The site on this target posed a problem of mixed chemistry. A hydrophobic cleft, lined by aromatic and aliphatic side chains, lay beside exposed loops carrying charged groups and backbone hydrogen-bonding partners, and a small binder had to suit both. The target was a heme NO-binding domain-containing protein from an unclassified Shimia, possibly represented by just one domain, and the binder was a helical miniprotein of 72 residues.

Target sequence: MKGIVFVELVRMAESALGEDVVDEILDKTELESDGAFSVVGNYPCRELLTIVEAIGARVKVPVEDLHEQFGQWMFARFVESYPVFFEGKTDGFDMLESIENQVHVEVRKLYPEVELPSFTTERLSADQFKMVYDSERPLHHFCKGMIQSCMEHFQQEVDLQMVDRSQGGRFTAEFTLQKAA

Starting binder: GKSSRELFEELLSEVADVLSEDEIEDARRAFERLLKKGKPESILDGLKEARFLKEYGLDPREVFALFAFMIQ

Structure prediction before any mutation:
Amino acid sequence: MKGIVFVELVRMAESALGEDVVDEILDKTELESDGAFSVVGNYPCRELLTIVEAIGARVKVPVEDLHEQFGQWMFARFVESYPVFFEGKTDGFDMLESIENQVHVEVRKLYPEVELPSFTTERLSADQFKMVYDSERPLHHFCKGMIQSCMEHFQQEVDLQMVDRSQGGRFTAEFTLQKAA
Amino acid sequence: GKSSRELFEELLSEVADVLSEDEIEDARRAFERLLKKGKPESILDGLKEARFLKEYGLDPREVFALFAFMIQ
């Protein structure tokens, strides 16, 4: 997992809790990195999960809610730092469709053997959109947070529902987005 | 041949123009902690990747952000 994810997780935690509290959390958490992350580093996904669990225990917030908040944080950083990812998108549904059709295609050109999460999409009606997250990693609540922030960025009010269909070491979440009445 | 520290300094100098001063310092700190644990490759491999992407004509930070966007 790319180190920028961990740098941003620590920044989010520091913004919410202050540096001293985050330093305490990281000092108590057994990490190969010792909590010293770099944007050029590669770190196991397990370290991300462990840090989120430690934060959740410290502040009494469910890890699922923290993963959602982190997804929203990461989306905001992409909007701010990488506006090129959003060029040519007309609304949030176009953006969500582009993940599999454009973003994954570009990454596979650079890394032909990379395994990426699957983001299948379907327009069910004029008012209803479906997206399925499928991965070996339990990041479906992070995905939910990113979806929510994506729709907010395009100023689209939707009711977002997630159904967990995870089985056999795969984490699968079915997202239904319904235009608000 | 080259020590891990010598290789780190060489690779970092080749990609420093696409990193902020804080990111360079973070890389040094992260490398030193992983070197103590006998696992410098987590940083060295990332620096080699950044160098490769620069030689390919790409921005390494934009590519790393694309990976983060998908959460591998």

All structures and outcomes described here were predicted by computation, and none was measured experimentally.

In the starting model, the binder's fourth helix placed Leu66, Phe69 and Met70 in the cleft, against target residues including Phe78, Phe85, Ile99, Val107 and Met146. Its second and third helices lay along the target loop running from Leu31 to Asn42. Each mutant was made from the best design so far and compared with it.

The first mutant, p.Leu58Asp, changed a binder loop leucine that rested on the target's Leu110. Bearing this substitution, the binder was predicted to bind with about the same strength. The aspartate found no stable partner, while binder Leu34 gained contact with target Glu32. The leucine contact was probably peripheral and cheap to lose. The starting design remained the best design so far.

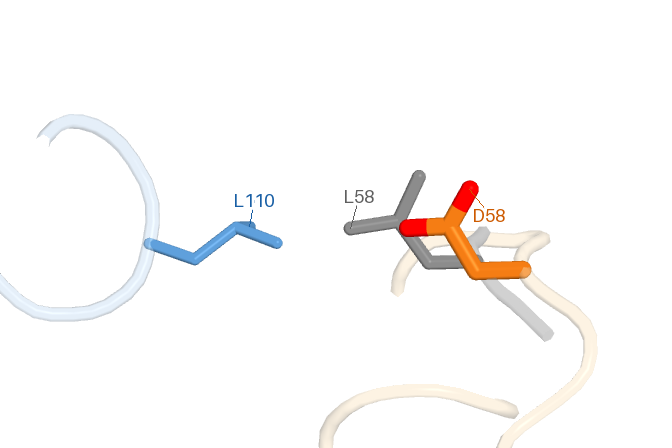
The p.Leu58Asp edit near target Leu110, with the old side chain in gray, the new one in orange and target residues in blue. These views use one predicted model apiece and draw its polar contacts as dashes; the description keeps to bonds found in a majority of the models.

The edit p.Gln72Leu replaced the binder's C-terminal glutamine, whose backbone hydrogen-bonded to target Arg137. Predicted binding with this edit improved. Leucine lost that bond and packed against target Met146 instead. A nonpolar side chain likely suited this part of the cleft better than an amide, which is costly to bury without partners. This mutant became the best design so far, and Leu72 was carried forward.

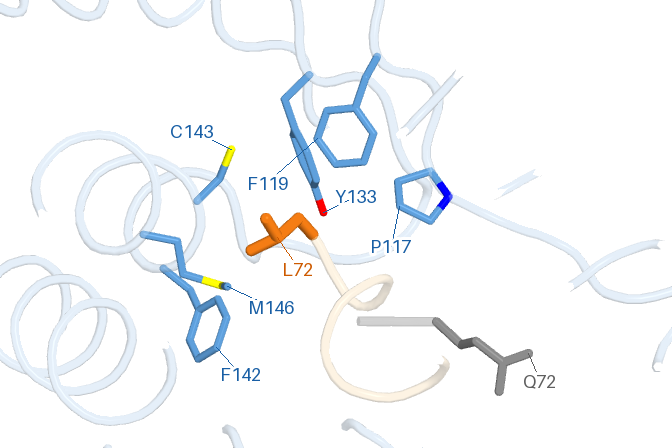
The p.Gln72Leu edit among target Phe119, Phe142, Cys143 and Met146, with the old binder laid onto the new pose.

In the binder's second helix, p.Ala30Ile enlarged an alanine that only grazed target Ala36, Phe37, Ser38 and Tyr43. After this edit, the predicted affinity was much lower. Isoleucine packed on Ala36, Phe37 and Ser38, but binder Arg33 lost its packing and salt bridge with target Asp34, and binder Lys37 lost its hydrogen bond to the backbone of target Leu31. The branched side chain may have disturbed a close fit between helix and loop.

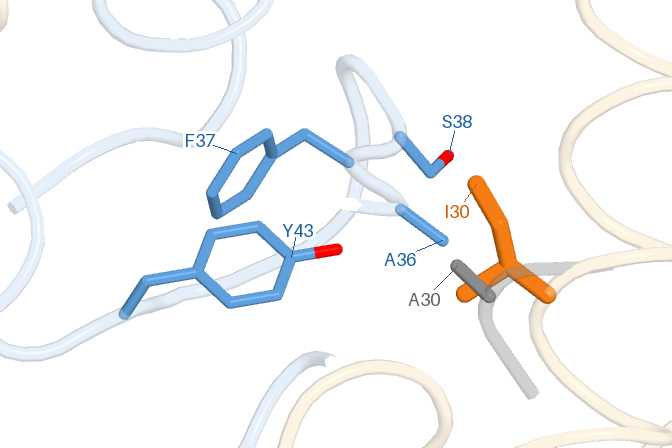
The p.Ala30Ile edit beside target Ala36, Phe37, Ser38 and Tyr43.

One turn earlier, p.Ala27Ile altered a binder alanine in faint contact with target Ser38 and Val40. Introduced into this binder, it was a large setback for predicted binding. Isoleucine pressed against both residues, while binder Leu19 left target Val40 and binder Lys37 and Lys39 stopped packing on target Glu32. Extra bulk apparently bought local contact at the expense of the wider fit.

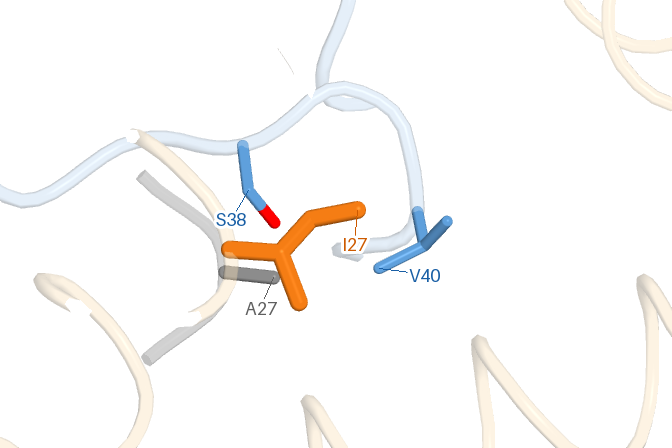
The p.Ala27Ile edit beside target Ser38 and Val40.

The mutant p.Glu49Tyr replaced a glutamate in the binder's third helix that formed a salt bridge with target Lys2 and leaned on target Tyr111. With tyrosine there, the binder was expected to bind less strongly. The new residue hydrogen-bonded to the backbone of target Leu110, but both original contacts were gone. A neutral hydrogen bond seemed a poor exchange for the charge pair.

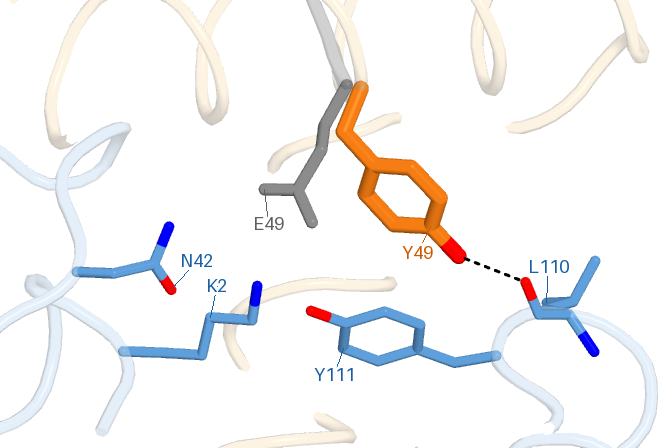
The p.Glu49Tyr edit with target Lys2, Leu110 and Tyr111.

In the binder's fourth helix, p.Ala68Glu put a charge in place of an alanine that touched target Phe78. Modelled binding held. Glutamate lay against target Ile4 and Met74, close to the like charge of target Glu8, and the backbone of binder Leu72 gained a hydrogen bond to target Tyr133. New contacts may have offset the repulsion. The edit was not kept.

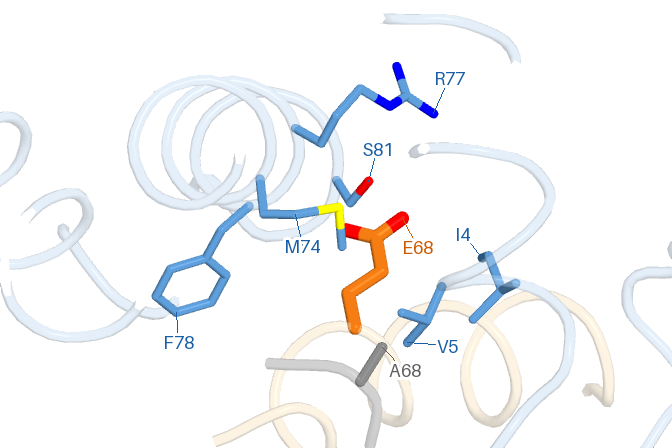
The p.Ala68Glu edit among target Ile4, Met74, Arg77 and Phe78.

With p.Glu49Ser, the binder glutamate that met target Lys2 and Tyr111 became a short, neutral residue. The computed affinity was lower afterward. Serine scarcely reached Tyr111 and made no link to Lys2. Since a small side chain and a large one had both fallen short, the missing charge was a likelier cause than crowding.

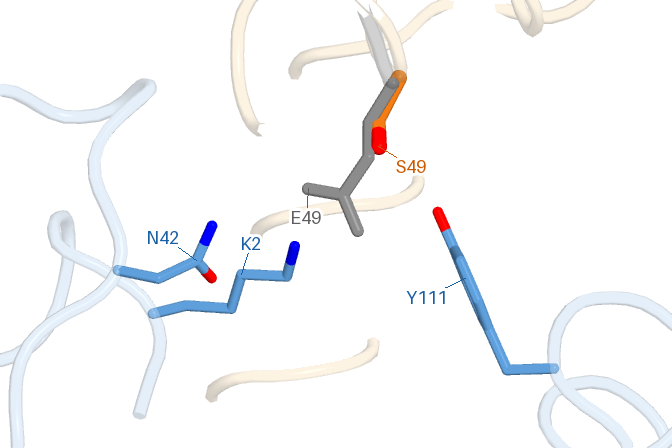
The p.Glu49Ser edit with target Lys2, Asn42 and Tyr111.

The edit p.Leu72Phe put an aromatic ring in place of the binder's terminal leucine, which sat against target Met146. It was a neutral change for predicted binding. Phenylalanine kept that contact, suggesting that the cleft could accommodate a larger hydrophobe without rewarding it. Leucine stayed.

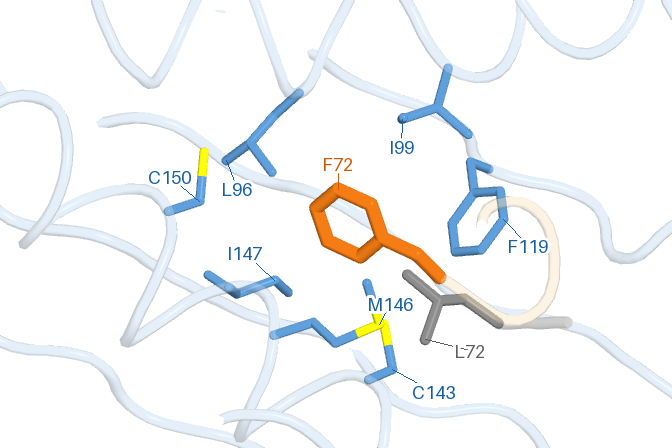
The p.Leu72Phe edit among target Ile99, Phe119, Cys143 and Met146.

Next door, p.Ile71Gly removed a binder side chain that packed on target Leu139 and Phe142 at the end of the fourth helix. The binder bearing it was predicted to bind about as strongly as before. The glycine backbone hydrogen-bonded to target Arg137, and binder Leu72 picked up the contact with Leu139. The terminus seemed able to rearrange and compensate, but the edit was not carried forward.

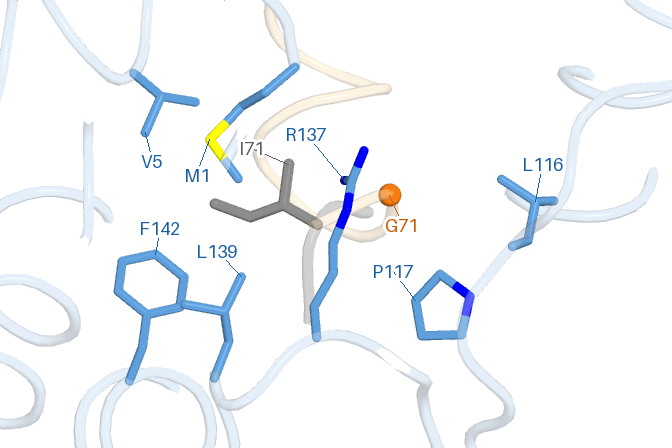
The p.Ile71Gly edit near target Arg137, Leu139 and Phe142.

The mutant p.Asp26Gly changed an aspartate in the binder's second helix that just brushed target Phe37 and Ser38. Predicted binding worsened. Glycine brushed the same residues, but binder Lys37 and Lys39 lost their packing on target Glu32, and binder Ser42 lost a backbone-to-backbone hydrogen bond with target Asn42. Local contacts did not explain the result; glycine may have loosened the helix.

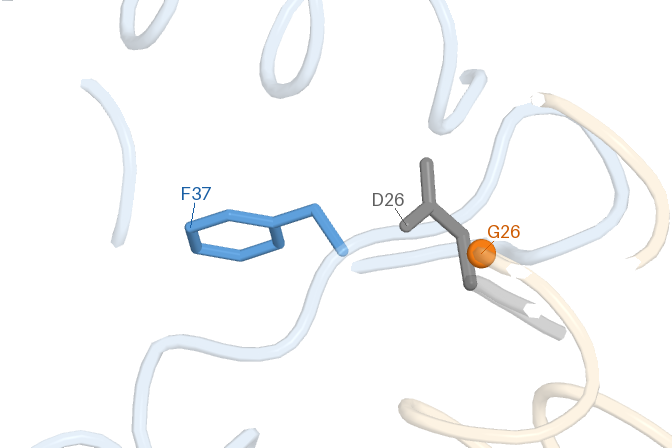
The p.Asp26Gly edit beside target Phe37.

In the fourth helix, p.Phe64Thr shrank a binder ring that lay against target Lys2 and Val40. After this edit, the modelled affinity was lower. Threonine reached Lys2 alone, and binder Ile71 came away from target Leu139 and Phe142. The large ring probably helped seat the helix by spanning the target's N-terminus and loop, and threonine's weaker helix preference may have added to the cost.

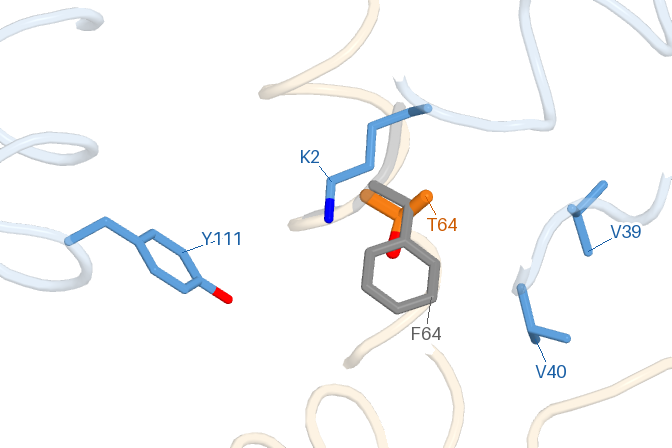
The p.Phe64Thr edit with target Lys2, Val39, Val40 and Tyr111.

The edit p.Glu62Met replaced a glutamate in the same binder helix that packed on target Tyr82. Introduced here, methionine was neutral for computed binding. It kept Tyr82 and extended to target Val84 and Phe85, while binder Arg33 lost its salt bridge with target Asp34. A long uncharged side chain could evidently stand in for glutamate, though without enough benefit to be retained.

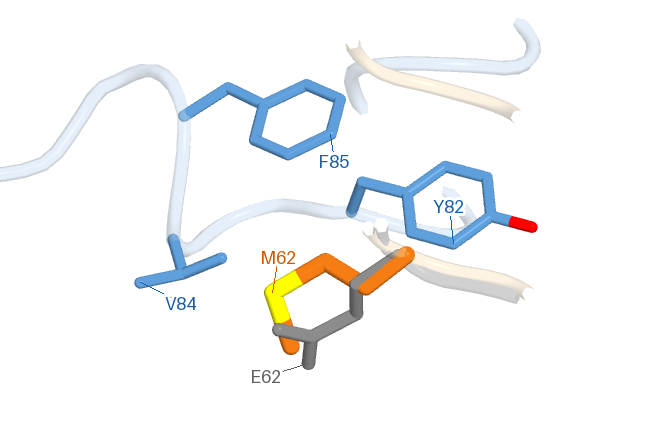
The p.Glu62Met edit against target Tyr82, Val84 and Phe85.

The mutant p.Glu62Asp kept the charge of that binder glutamate beside target Tyr82 but shortened it by one methylene. This binder was predicted to bind less strongly. Aspartate made only glancing contact with target Tyr82 and Phe85, and binder Phe69 lost target Phe75. Taken with methionine, this suggested that reach, and perhaps helix preference, mattered more here than charge.

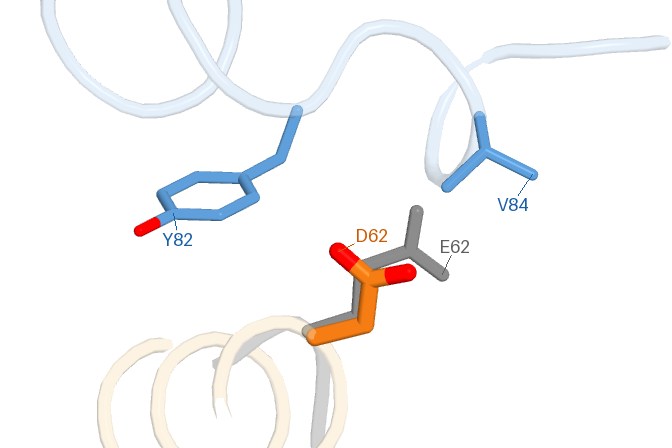
The p.Glu62Asp edit near target Tyr82 and Val84.

At the binder's terminus, p.Leu72Met exchanged the leucine touching target Met146 for a more flexible hydrophobe. Expected binding held. Methionine packed on target Leu139 and Phe142 instead, and its backbone hydrogen-bonded to target Tyr133. The cleft appeared to accept nonpolar residues in more than one arrangement, and Leu72 remained in the best design so far.

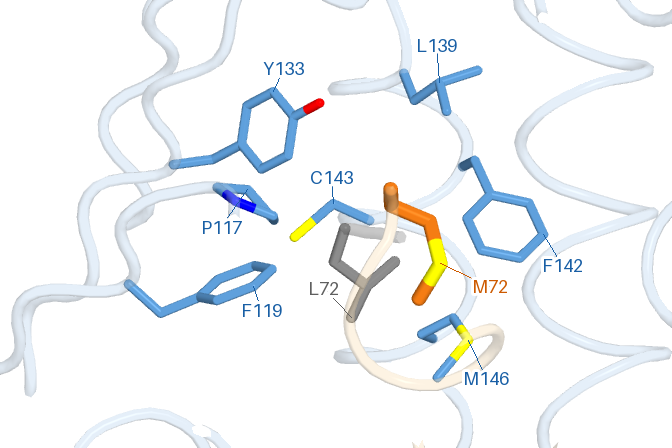
The p.Leu72Met edit among target Tyr133, Leu139, Phe142 and Met146.

The edit p.Ala30Pro returned to the binder alanine that skimmed target Ala36, Phe37, Ser38 and Tyr43. Afterward, the predicted affinity was lower. Proline packed on the same residues that isoleucine had, and the salt bridge from binder Arg33 to target Asp34 again disappeared. Both replacements probably crowded the loop, and proline, which lacks a backbone NH, may also have strained the helix.

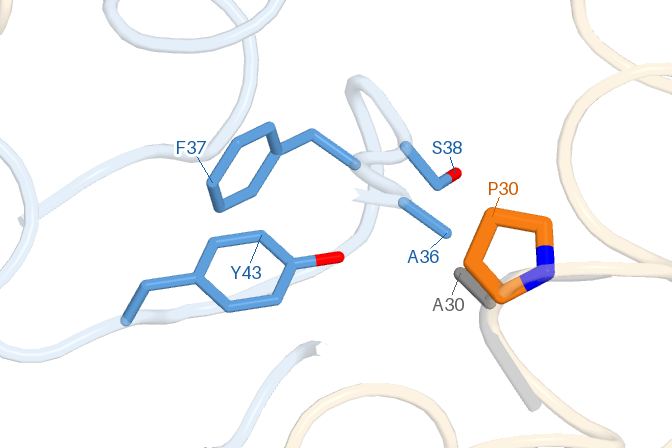
The p.Ala30Pro edit beside target Ala36, Phe37, Ser38 and Tyr43.

In the third helix, p.Glu49Pro replaced the binder glutamate that paired with target Lys2 and touched Tyr111. It proved a large setback for modelled binding. Proline still touched Tyr111, but the salt bridge was lost and binder Phe64 also left Lys2. Helix distortion likely compounded the loss of charge.

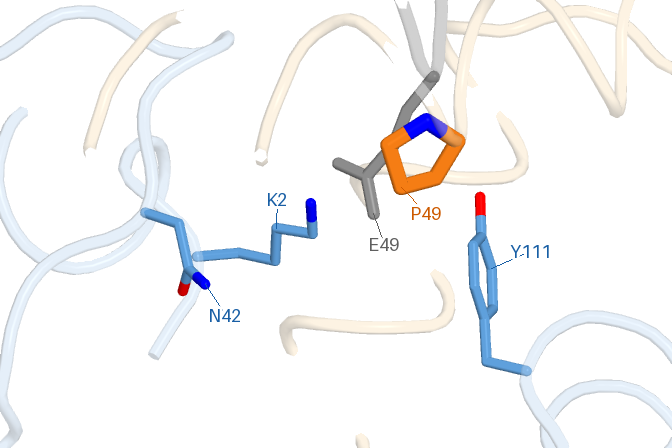
The p.Glu49Pro edit with target Lys2, Asn42 and Tyr111.

The mutant p.Phe67Arg changed a ring in the binder's fourth helix that packed on target Lys2, Val107, Tyr111 and Val114. Bearing this substitution, the binder was predicted to bind more strongly. Arginine kept only the packing on Tyr111 and sat near the like charge of Lys2. Binder Val63 gained target Tyr111 and binder Ile71 gained target Met1, although the salt bridge from binder Arg33 to target Asp34 was lost. The arginine's own contacts did not explain the gain; possibly the helix settled better without the ring. This became the best design so far, carrying Arg67 and Leu72.

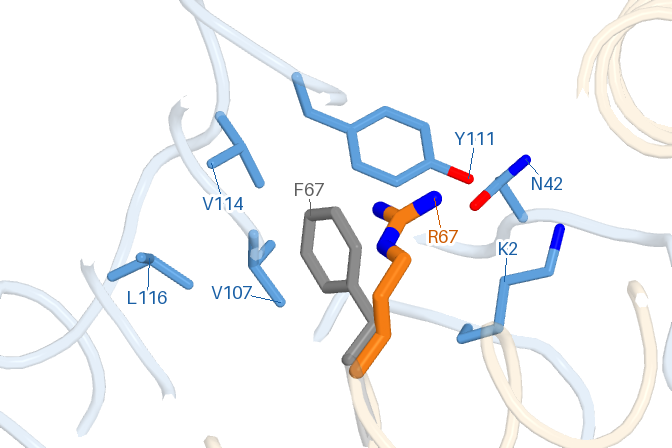
The p.Phe67Arg edit among target Lys2, Val107, Tyr111 and Val114.

On that background, p.Glu49Ile replaced the binder glutamate, which formed a salt bridge with target Lys2 and both hydrogen-bonded to and packed on Tyr111. Predicted binding worsened sharply. Isoleucine retained the packing but neither polar interaction, and binder Leu72 lost target Ile99. Nonpolar contact apparently could not replace the carboxylate, which may also have eased repulsion between binder Arg67 and target Lys2.

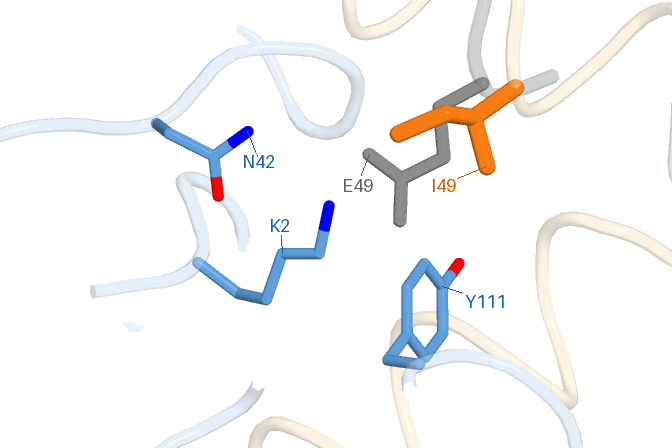
The p.Glu49Ile edit with target Lys2, Asn42 and Tyr111.

The best design overall was p.Phe67Arg/p.Gln72Leu, with a confidently modelled interface and better predicted binding than the start.

Final binder: GKSSRELFEELLSEVADVLSEDEIEDARRAFERLLKKGKPESILDGLKEARFLKEYGLDPREVFALRAFMIL

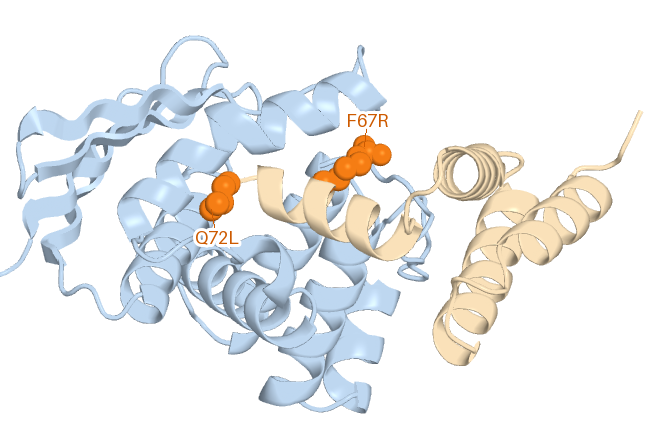
The final complex, with the target in pale blue, the binder in pale orange and the side chains that differ from the start as orange spheres.

The predictions favored a hydrophobic helix end in the cleft, with polar contacts around it. Binder Leu66, Phe69 and Met70 sat in the cleft but were never edited, so their importance was inferred from contacts alone. Binder position 72 favored a sizeable nonpolar residue: leucine finally lay against target Ile99, Phe119, Cys143 and Met146, and phenylalanine or methionine served about equally. Elsewhere on the binder, the models preferred glutamate at 49 facing target Lys2, a large ring at 64, a long side chain at 62 reaching target Tyr82, and arginine over phenylalanine at 67, for reasons that remained unclear. Positions 58, 68 and 71 tolerated the edits tried.

Along the target loop, the predictions favored small alanines at binder positions 27 and 30, with binder Arg33, Lys37 and Lys39 meeting the stretch from target Leu31 to Asp34, although the Arg33 salt bridge itself seemed dispensable. They argued against adding bulk at those alanines, placing glycine or proline mid-helix, shortening binder residues 62 or 64, and removing the negative charge at 49.